The starting design is a 73-residue minibinder modelled against a VapC family ribonuclease toxin from a toxin–antitoxin system of an unclassified Microbacterium. The structures and binding effects described here all come from computation, so they are plausible estimates rather than measurements.

Target sequence: MTQSVLLDVNVLLALSCDAHEHHERAHARFAHIDSWSTTPITELGLLRLMMTPAVMGRTVSASAARAQVKALRSADGWSWVADDVSPAEWGAGGYALRGRRQVTDLQLVNLAARHECVLATFDDGIRHGLRPKERAVVDVWD

Starting design: MRTTKRQLREVRKAIKKMKKAIKKASPDEKKELVDSVGDPKEAKKKQRKLFPDKPVSKVDFILFFNLVLPLVD

Folding the sequences together gives this model.
Amino acid sequence: MTQSVLLDVNVLLALSCDAHEHHERAHARFAHIDSWSTTPITELGLLRLMMTPAVMGRTVSASAARAQVKALRSADGWSWVADDVSPAEWGAGGYALRGRRQVTDLQLVNLAARHECVLATFDDGIRHGLRPKERAVVDVWD
Amino acid sequence: MRTTKRQLREVRKAIKKMKKAIKKASPDEKKELVDSVGDPKEAKKKQRKLFPDKPVSKVDFILFFNLVLPLVD
């Protein structure tokens, strides 16, 4: 059984935005992944970022942003990760939570752990609240 | 995990090839591409017509879609 890669919002954005600093790198990494996933948090995050002109460098309509999400879900190897972890149940990193910006990161880490996925991200900082044994669930792309 | 120079070159080649094909598409072909944006199954069909040499990989599909999407807006 091949372990799925849960793609963080910043990876989905890099795949979806040709002006993104990591666009080419994201696609290069993505090419070697057979099984990958999205979850409500990452799809909603992508939708919001695509509709933010400062992020995309242009105006993207709601229908175009939704079409991008549909296209991602239609690409080979995609699977769904349900958002089925409560913050009250976090096994990884919850006792080290320091700021509101880490809340989504920890939810994604704990979803990856529950669903036996690896969380792929360009954000090196996501590991700072994790114990060494917990960091195996996160794959930082650089 | 590090991305190699070879991997980056392959992505750049794919992007360049797709941009060229879309630029050369007739007005009718561009309209068909735009119309397919809301239906990924149709988008894959249009991509296969433009690039009949090989099966559509997930990377190729997403890169192609990224290049078509701005034509909608």

The binder lays its first helix along the target helix bearing E24, H27, A28 and H32. Its fourth helix reaches from target H27 and F30 across to a second target helix, which carries A64, Q68 and A71. Binder helix 3 meets the end of that helix near target S74. Each mutant alters the binder and is compared with the reference, the best design up to that point.

## V11Y in helix 1

V11Y is expected to be a much weaker binder than the starting design. Valine sits against target E24, H27 and A28. Tyrosine gains a hydrogen bond to target H23 but leaves A28, and binder V59 loses touch with target H27. The ring is probably too large for this close approach between helices.

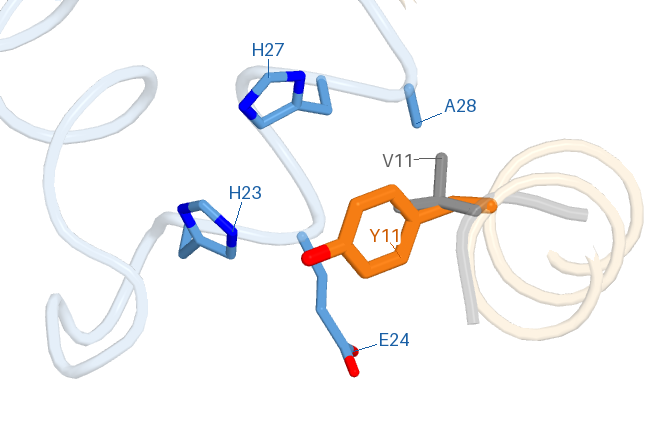
V11Y beside target H23, E24, H27 and A28, with the old side chain in gray, the new one in orange and target residues in blue. These views use one predicted model apiece and draw its polar contacts as dashes; a bond that most other predictions lack is treated as absent in the text.

## L69I in helix 4

L69I is predicted to bind more tightly and becomes the reference. Leucine touches target A64, whereas isoleucine reaches both A64 and A67. Branching nearer the backbone may suit the shallow surface these alanines form. Elsewhere, binder V37 settles against target K70 and A71, and binder K44 trades a backbone hydrogen bond to target S74 for a salt bridge with target D76.

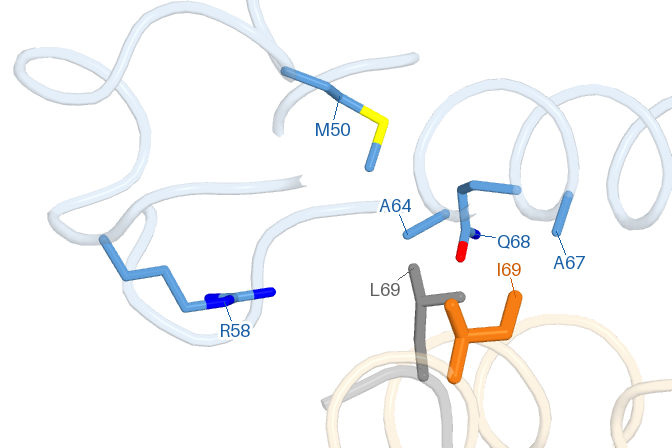
L69I with target M50, R58, A64, A67 and Q68.

## G38Q in the loop before helix 3

With G38Q, the modelled interaction gets weaker. Glycine has no persistent contact with the target, while glutamine hydrogen bonds to the backbone and side chain of target S63. However, the V37 contacts and K44 salt bridge on the binder are lost. The loop may need a backbone shape that glycine adopts more readily.

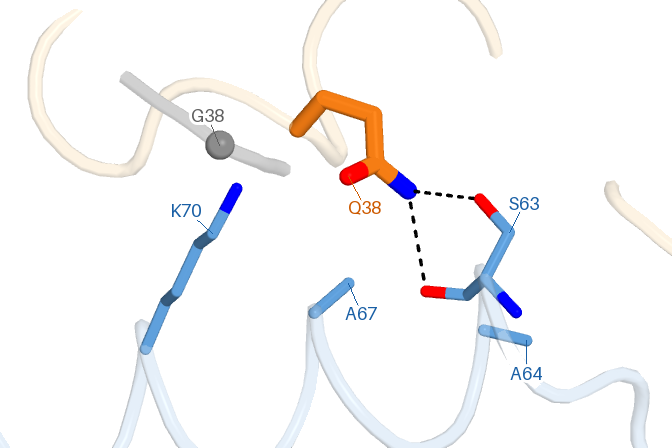
G38Q near target S63, A64, A67 and K70, with the old binder superimposed on the new pose.

## I62V in helix 4

I62V is predicted to be highly damaging. In the reference, isoleucine lies among target H27, F30, L72 and A75, bridging the two target helices. Valine, one carbon smaller, retains only H27 and L72, which suggests that it leaves a largely hydrophobic pocket underfilled.

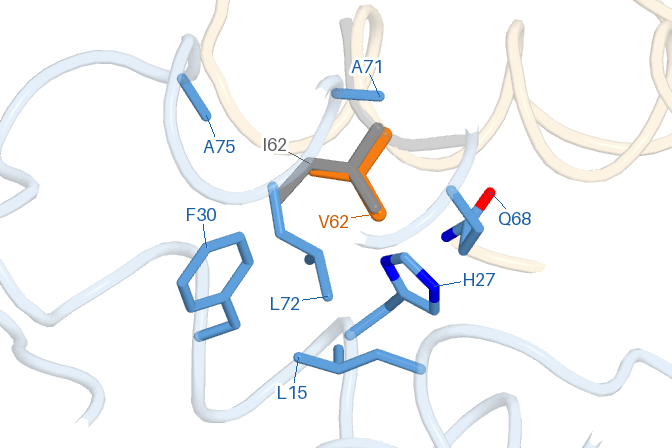
I62V among target L15, H27, F30, Q68, A71, L72 and A75.

## K44E in helix 3

The K44E mutant is predicted to bind far more weakly. Lysine forms a salt bridge with target D76, and glutamate finds no lasting partner. Reversing the charge removes an attraction and probably adds repulsion from the aspartate.

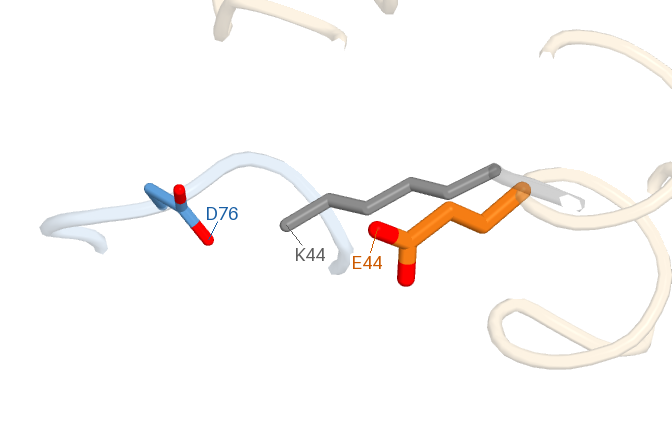
K44E opposite target D76.

## R12Y in helix 1

R12Y makes the modelled interaction much weaker. Arginine lies along target E24 and forms a salt bridge with it, whereas the neutral tyrosine makes no sustained contact. The rest of the interface keeps its contacts, so the lost pairing is a likely contributor.

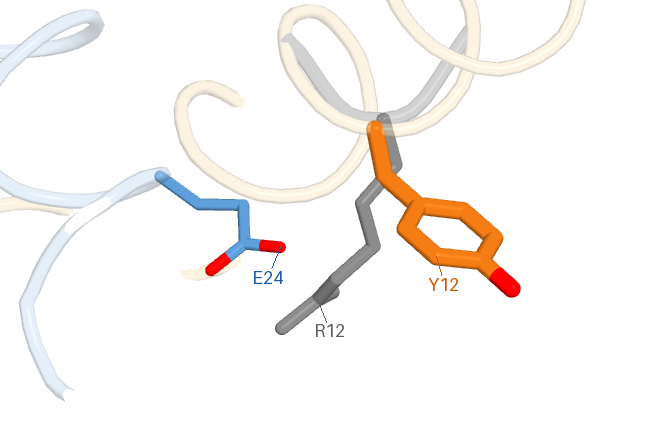
R12Y opposite target E24.

## P40L in helix 3

P40L is expected to be a far weaker binder. Proline rests against target S74, but the leucine mutant cannot be placed on the target with confidence, so there are no reliable new contacts to interpret. Proline's compact, rigid ring may help shape the start of this helix.

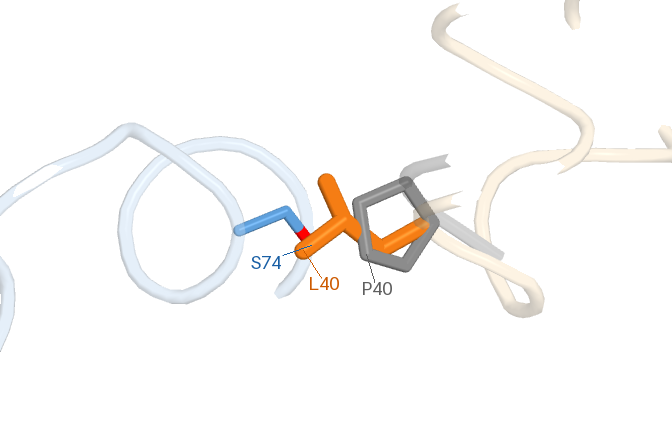
P40L near target S74.

## R2K in the N-terminal loop

R2K is predicted to be tolerated, with essentially no change, and the reference is kept. Arginine only grazes target R29 and D142, and lysine only grazes D142. Exchanging one positive side chain for another at the fringe of the interface appears to matter little.

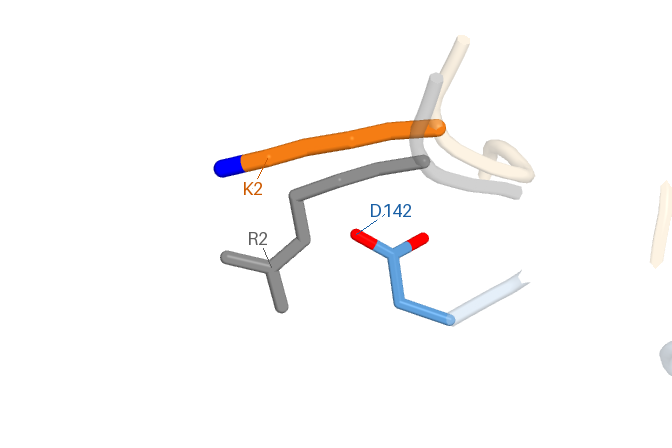
R2K near target D142.

## P70W in helix 4

P70W is predicted to be severely damaging. Proline and tryptophan both contact target R58, so the larger residue gains no new partner, while binder V37 and F61 lose contacts. A bulky aromatic ring may fit poorly beside these charged target loops, although the contacts leave the cause unclear.

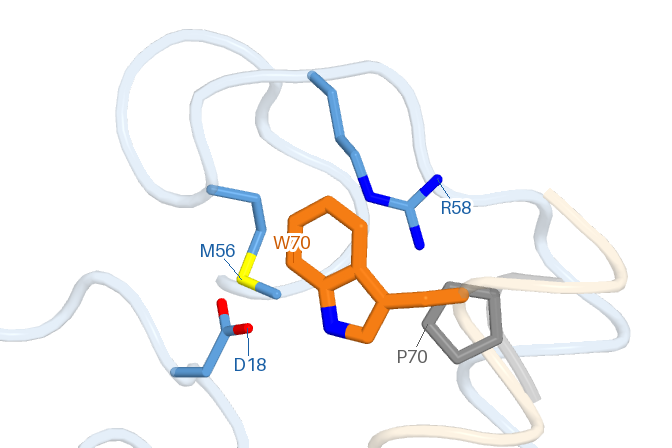
P70W with target D18, M56 and R58.

## L63F in helix 4

The modelled interaction gets much weaker with L63F. Phenylalanine touches target H27 just as leucine does, but further along the binder helix I69 loses target A67 and P70 loses target R58. The rigid ring may nudge the helix out of its preferred position.

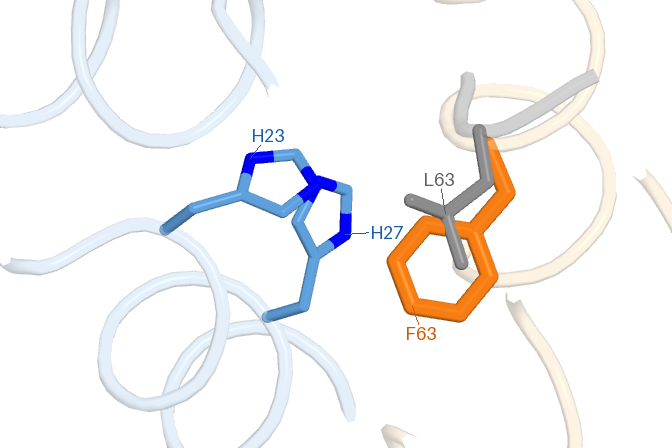
L63F beside target H23 and H27.

## R12A in helix 1

R12A is predicted to bind more weakly. Alanine gives up the salt bridge and scarcely reaches target E24. Both replacements of R12 thus lose the charge pair and fare worse, which supports a role for it. The larger penalty for tyrosine may reflect an added cost of bulk.

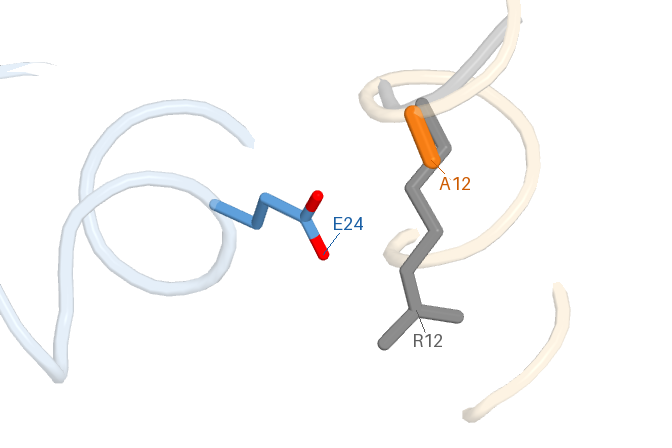
R12A opposite target E24.

## N66D in helix 4

N66D is expected to be a much weaker binder. Asparagine and aspartate are similar in shape and both touch target S16, so the contacts do not explain the result. Aspartate, however, cannot donate side-chain hydrogen bonds as the amide does to the backbone of target L15 in the starting model. Its negative charge may also be unwelcome near target D18.

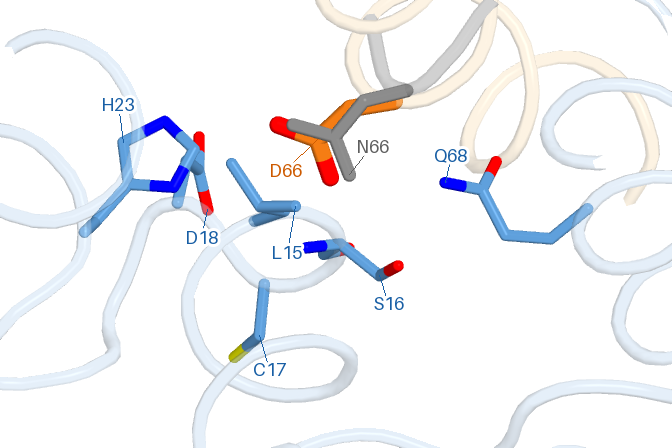
N66D among target L15, S16, C17, D18, H23 and Q68.

## P40K in helix 3

P40K is predicted to bind far more weakly. Lysine preserves proline's contact with target S74 and adds a salt bridge to target D76, so the contacts offer no explanation. Since leucine also fares badly here, the proline is plausibly important for local backbone structure, which an extra charge pair does not replace.

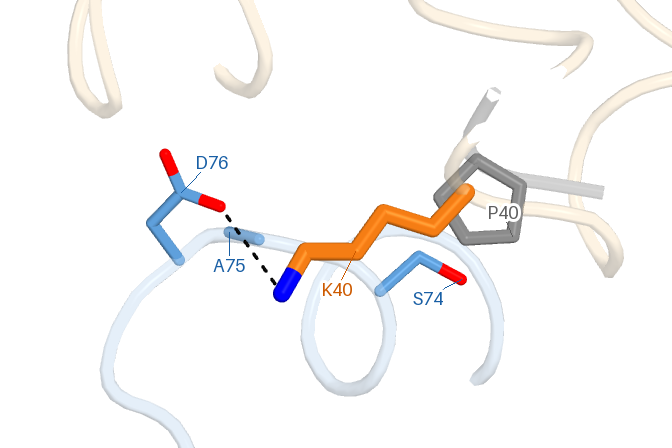
P40K with target S74, A75 and D76.

## I69V in helix 4

I69V is predicted to be strongly damaging. Isoleucine covers target A64 and A67, while valine merely brushes A64 and Q68, and binder D73 loses its hydrogen bond to the backbone of target S61. Together with the leucine comparison, this suggests that branching near the backbone helps only if the side chain is also long enough to reach the surface.

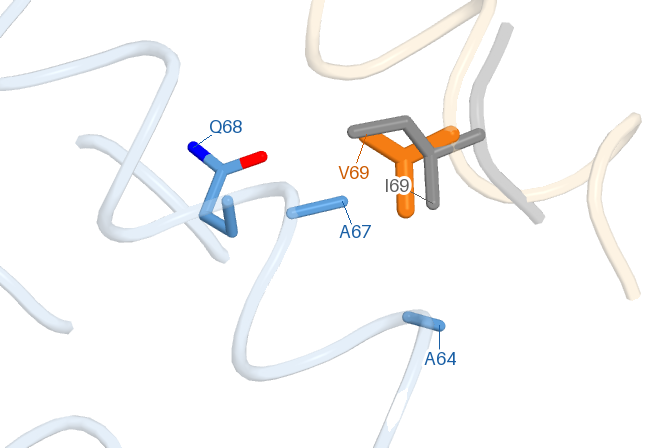
I69V facing target A64, A67 and Q68.

## F65N in helix 4

F65N is predicted to be tolerated, performing about as well as the reference without replacing it. Phenylalanine leans on target A71, whereas asparagine hydrogen bonds to target Q68. The polar contact may offset the lost hydrophobic one. Binder V37 also loses its target contacts here, so their loss in other mutants is not enough to explain a poor outcome.

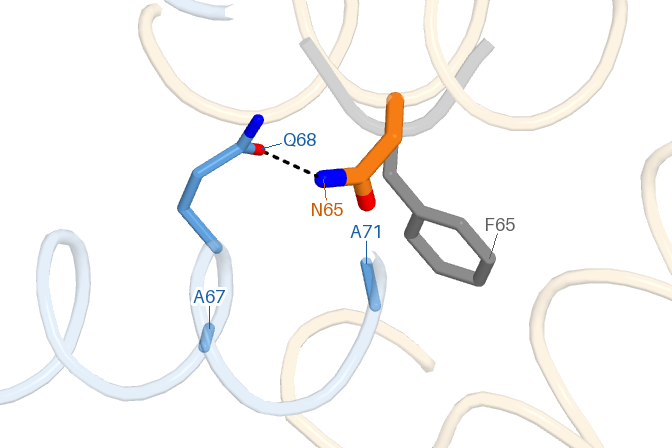
F65N facing target A67, Q68 and A71.

## D73S at the C-terminus

With D73S, the modelled interaction becomes far weaker. Aspartate hydrogen bonds to the backbone and side chain of target S61 and touches target A64. Serine maintains none of these contacts, probably because its short, neutral side chain lacks the reach and accepting capacity of a carboxylate.

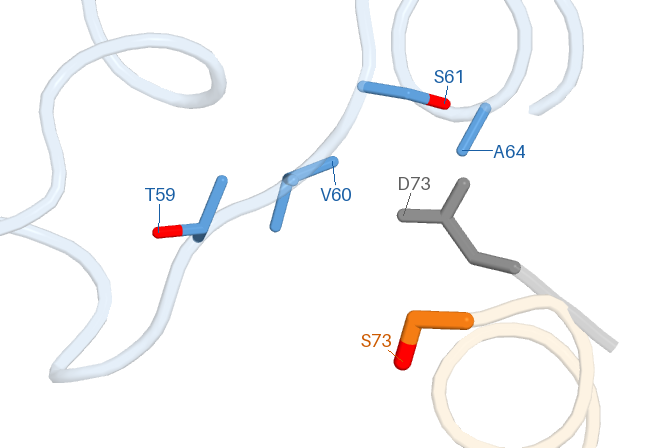
D73S near target T59, V60, S61 and A64.

## Q7F in helix 1

Q7F is expected to be a much weaker binder. Glutamine hydrogen bonds to target H32, while phenylalanine makes only nonpolar contact with target A28 and H32. The backbone hydrogen bond from binder M1 to target R29 also disappears. The ring apparently does not compensate for these polar links.

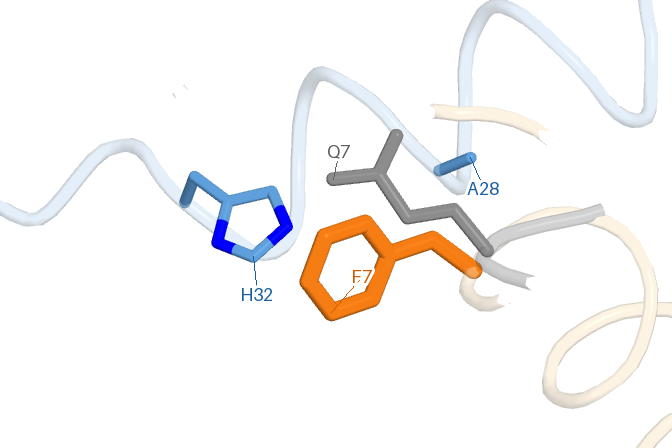
Q7F beside target A28 and H32.

## R2M in the N-terminal loop

R2M leaves predicted binding about the same, and the reference stands. Arginine's marginal contacts with target R29 and D142 give way to a methionine with no regular partner. Since both lysine and methionine are accepted, this position seems not to need a charge.

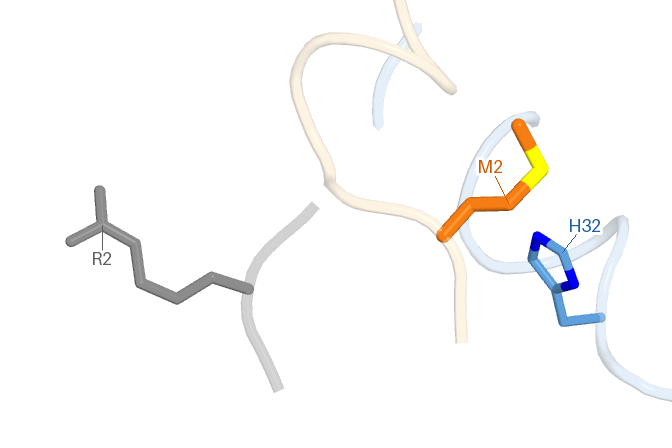
R2M with target H32, the old binder superimposed on the new pose.

## P70K in helix 4

P70K is predicted to be advantageous and becomes the reference. Proline's contact with target R58 is replaced by a salt bridge from the new lysine to target D18. Because tryptophan is damaging here, the gain probably comes from a flexible, positive side chain rather than simply from removing proline. Meanwhile, binder K44 leaves target D76 and returns to the backbone of target S74.

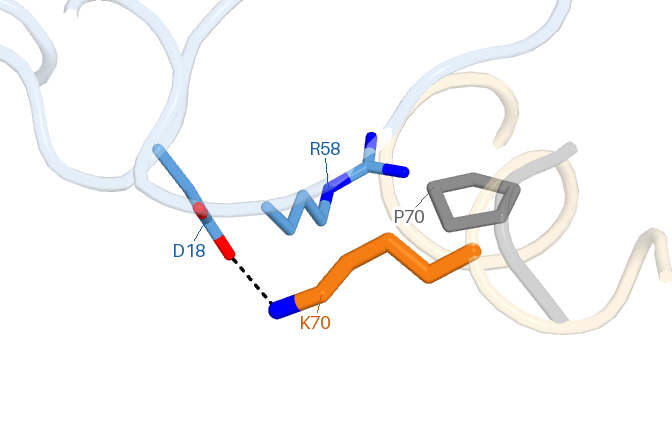
P70K with target D18 and R58.

## What the predictions favor

The best design is L69I+P70K. It has a confidently modelled interface and is predicted to bind much more tightly than the starting design.

Final design: MRTTKRQLREVRKAIKKMKKAIKKASPDEKKELVDSVGDPKEAKKKQRKLFPDKPVSKVDFILFFNLVIKLVD

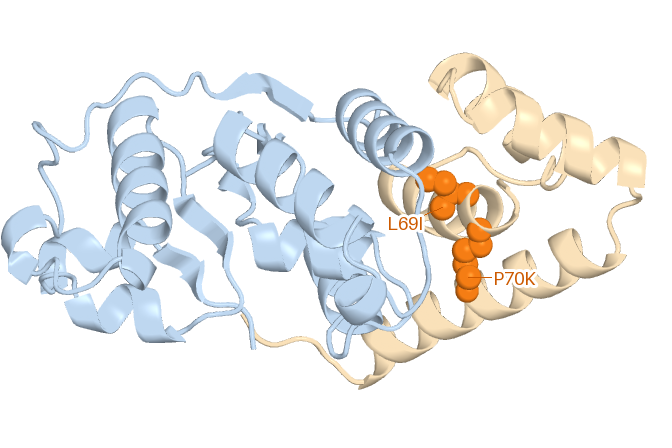
The final complex, with the target in pale blue, the binder in pale orange and the side chains that differ from the start as orange spheres.

At the centre of the interface, the predictions favor closely fitted aliphatic side chains: binder V11 against target E24, H27 and A28, binder I62 between target H27 and L72, binder L63 against target H27, and binder I69 over target A64. Binder K58 and V59 also contact the region around target F30, although they are untested.

Around this core, the predictions favor positive residues facing the target's acids, with binder R12 at E24, binder K44 near S74 and D76, and binder K70 at D18. Neutral amides suit binder position 7, which bonds to target H32, and position 66, which bonds to target L15 and Q68. Binder G38 and P40 are best kept, probably for their backbone geometry. Aspartate is preferred to serine at binder position 73, though its contact with target S61 does not persist in the final model. Binder positions 2 and 65 accept the substitutions tried.

The changes to avoid are aromatic rings at binder positions 7, 11, 12, 63 and 70, shortening either interface isoleucine to valine, and negative charge at binder positions 44 and 66. A new hydrogen bond or salt bridge appears to help only when the surrounding fit is preserved.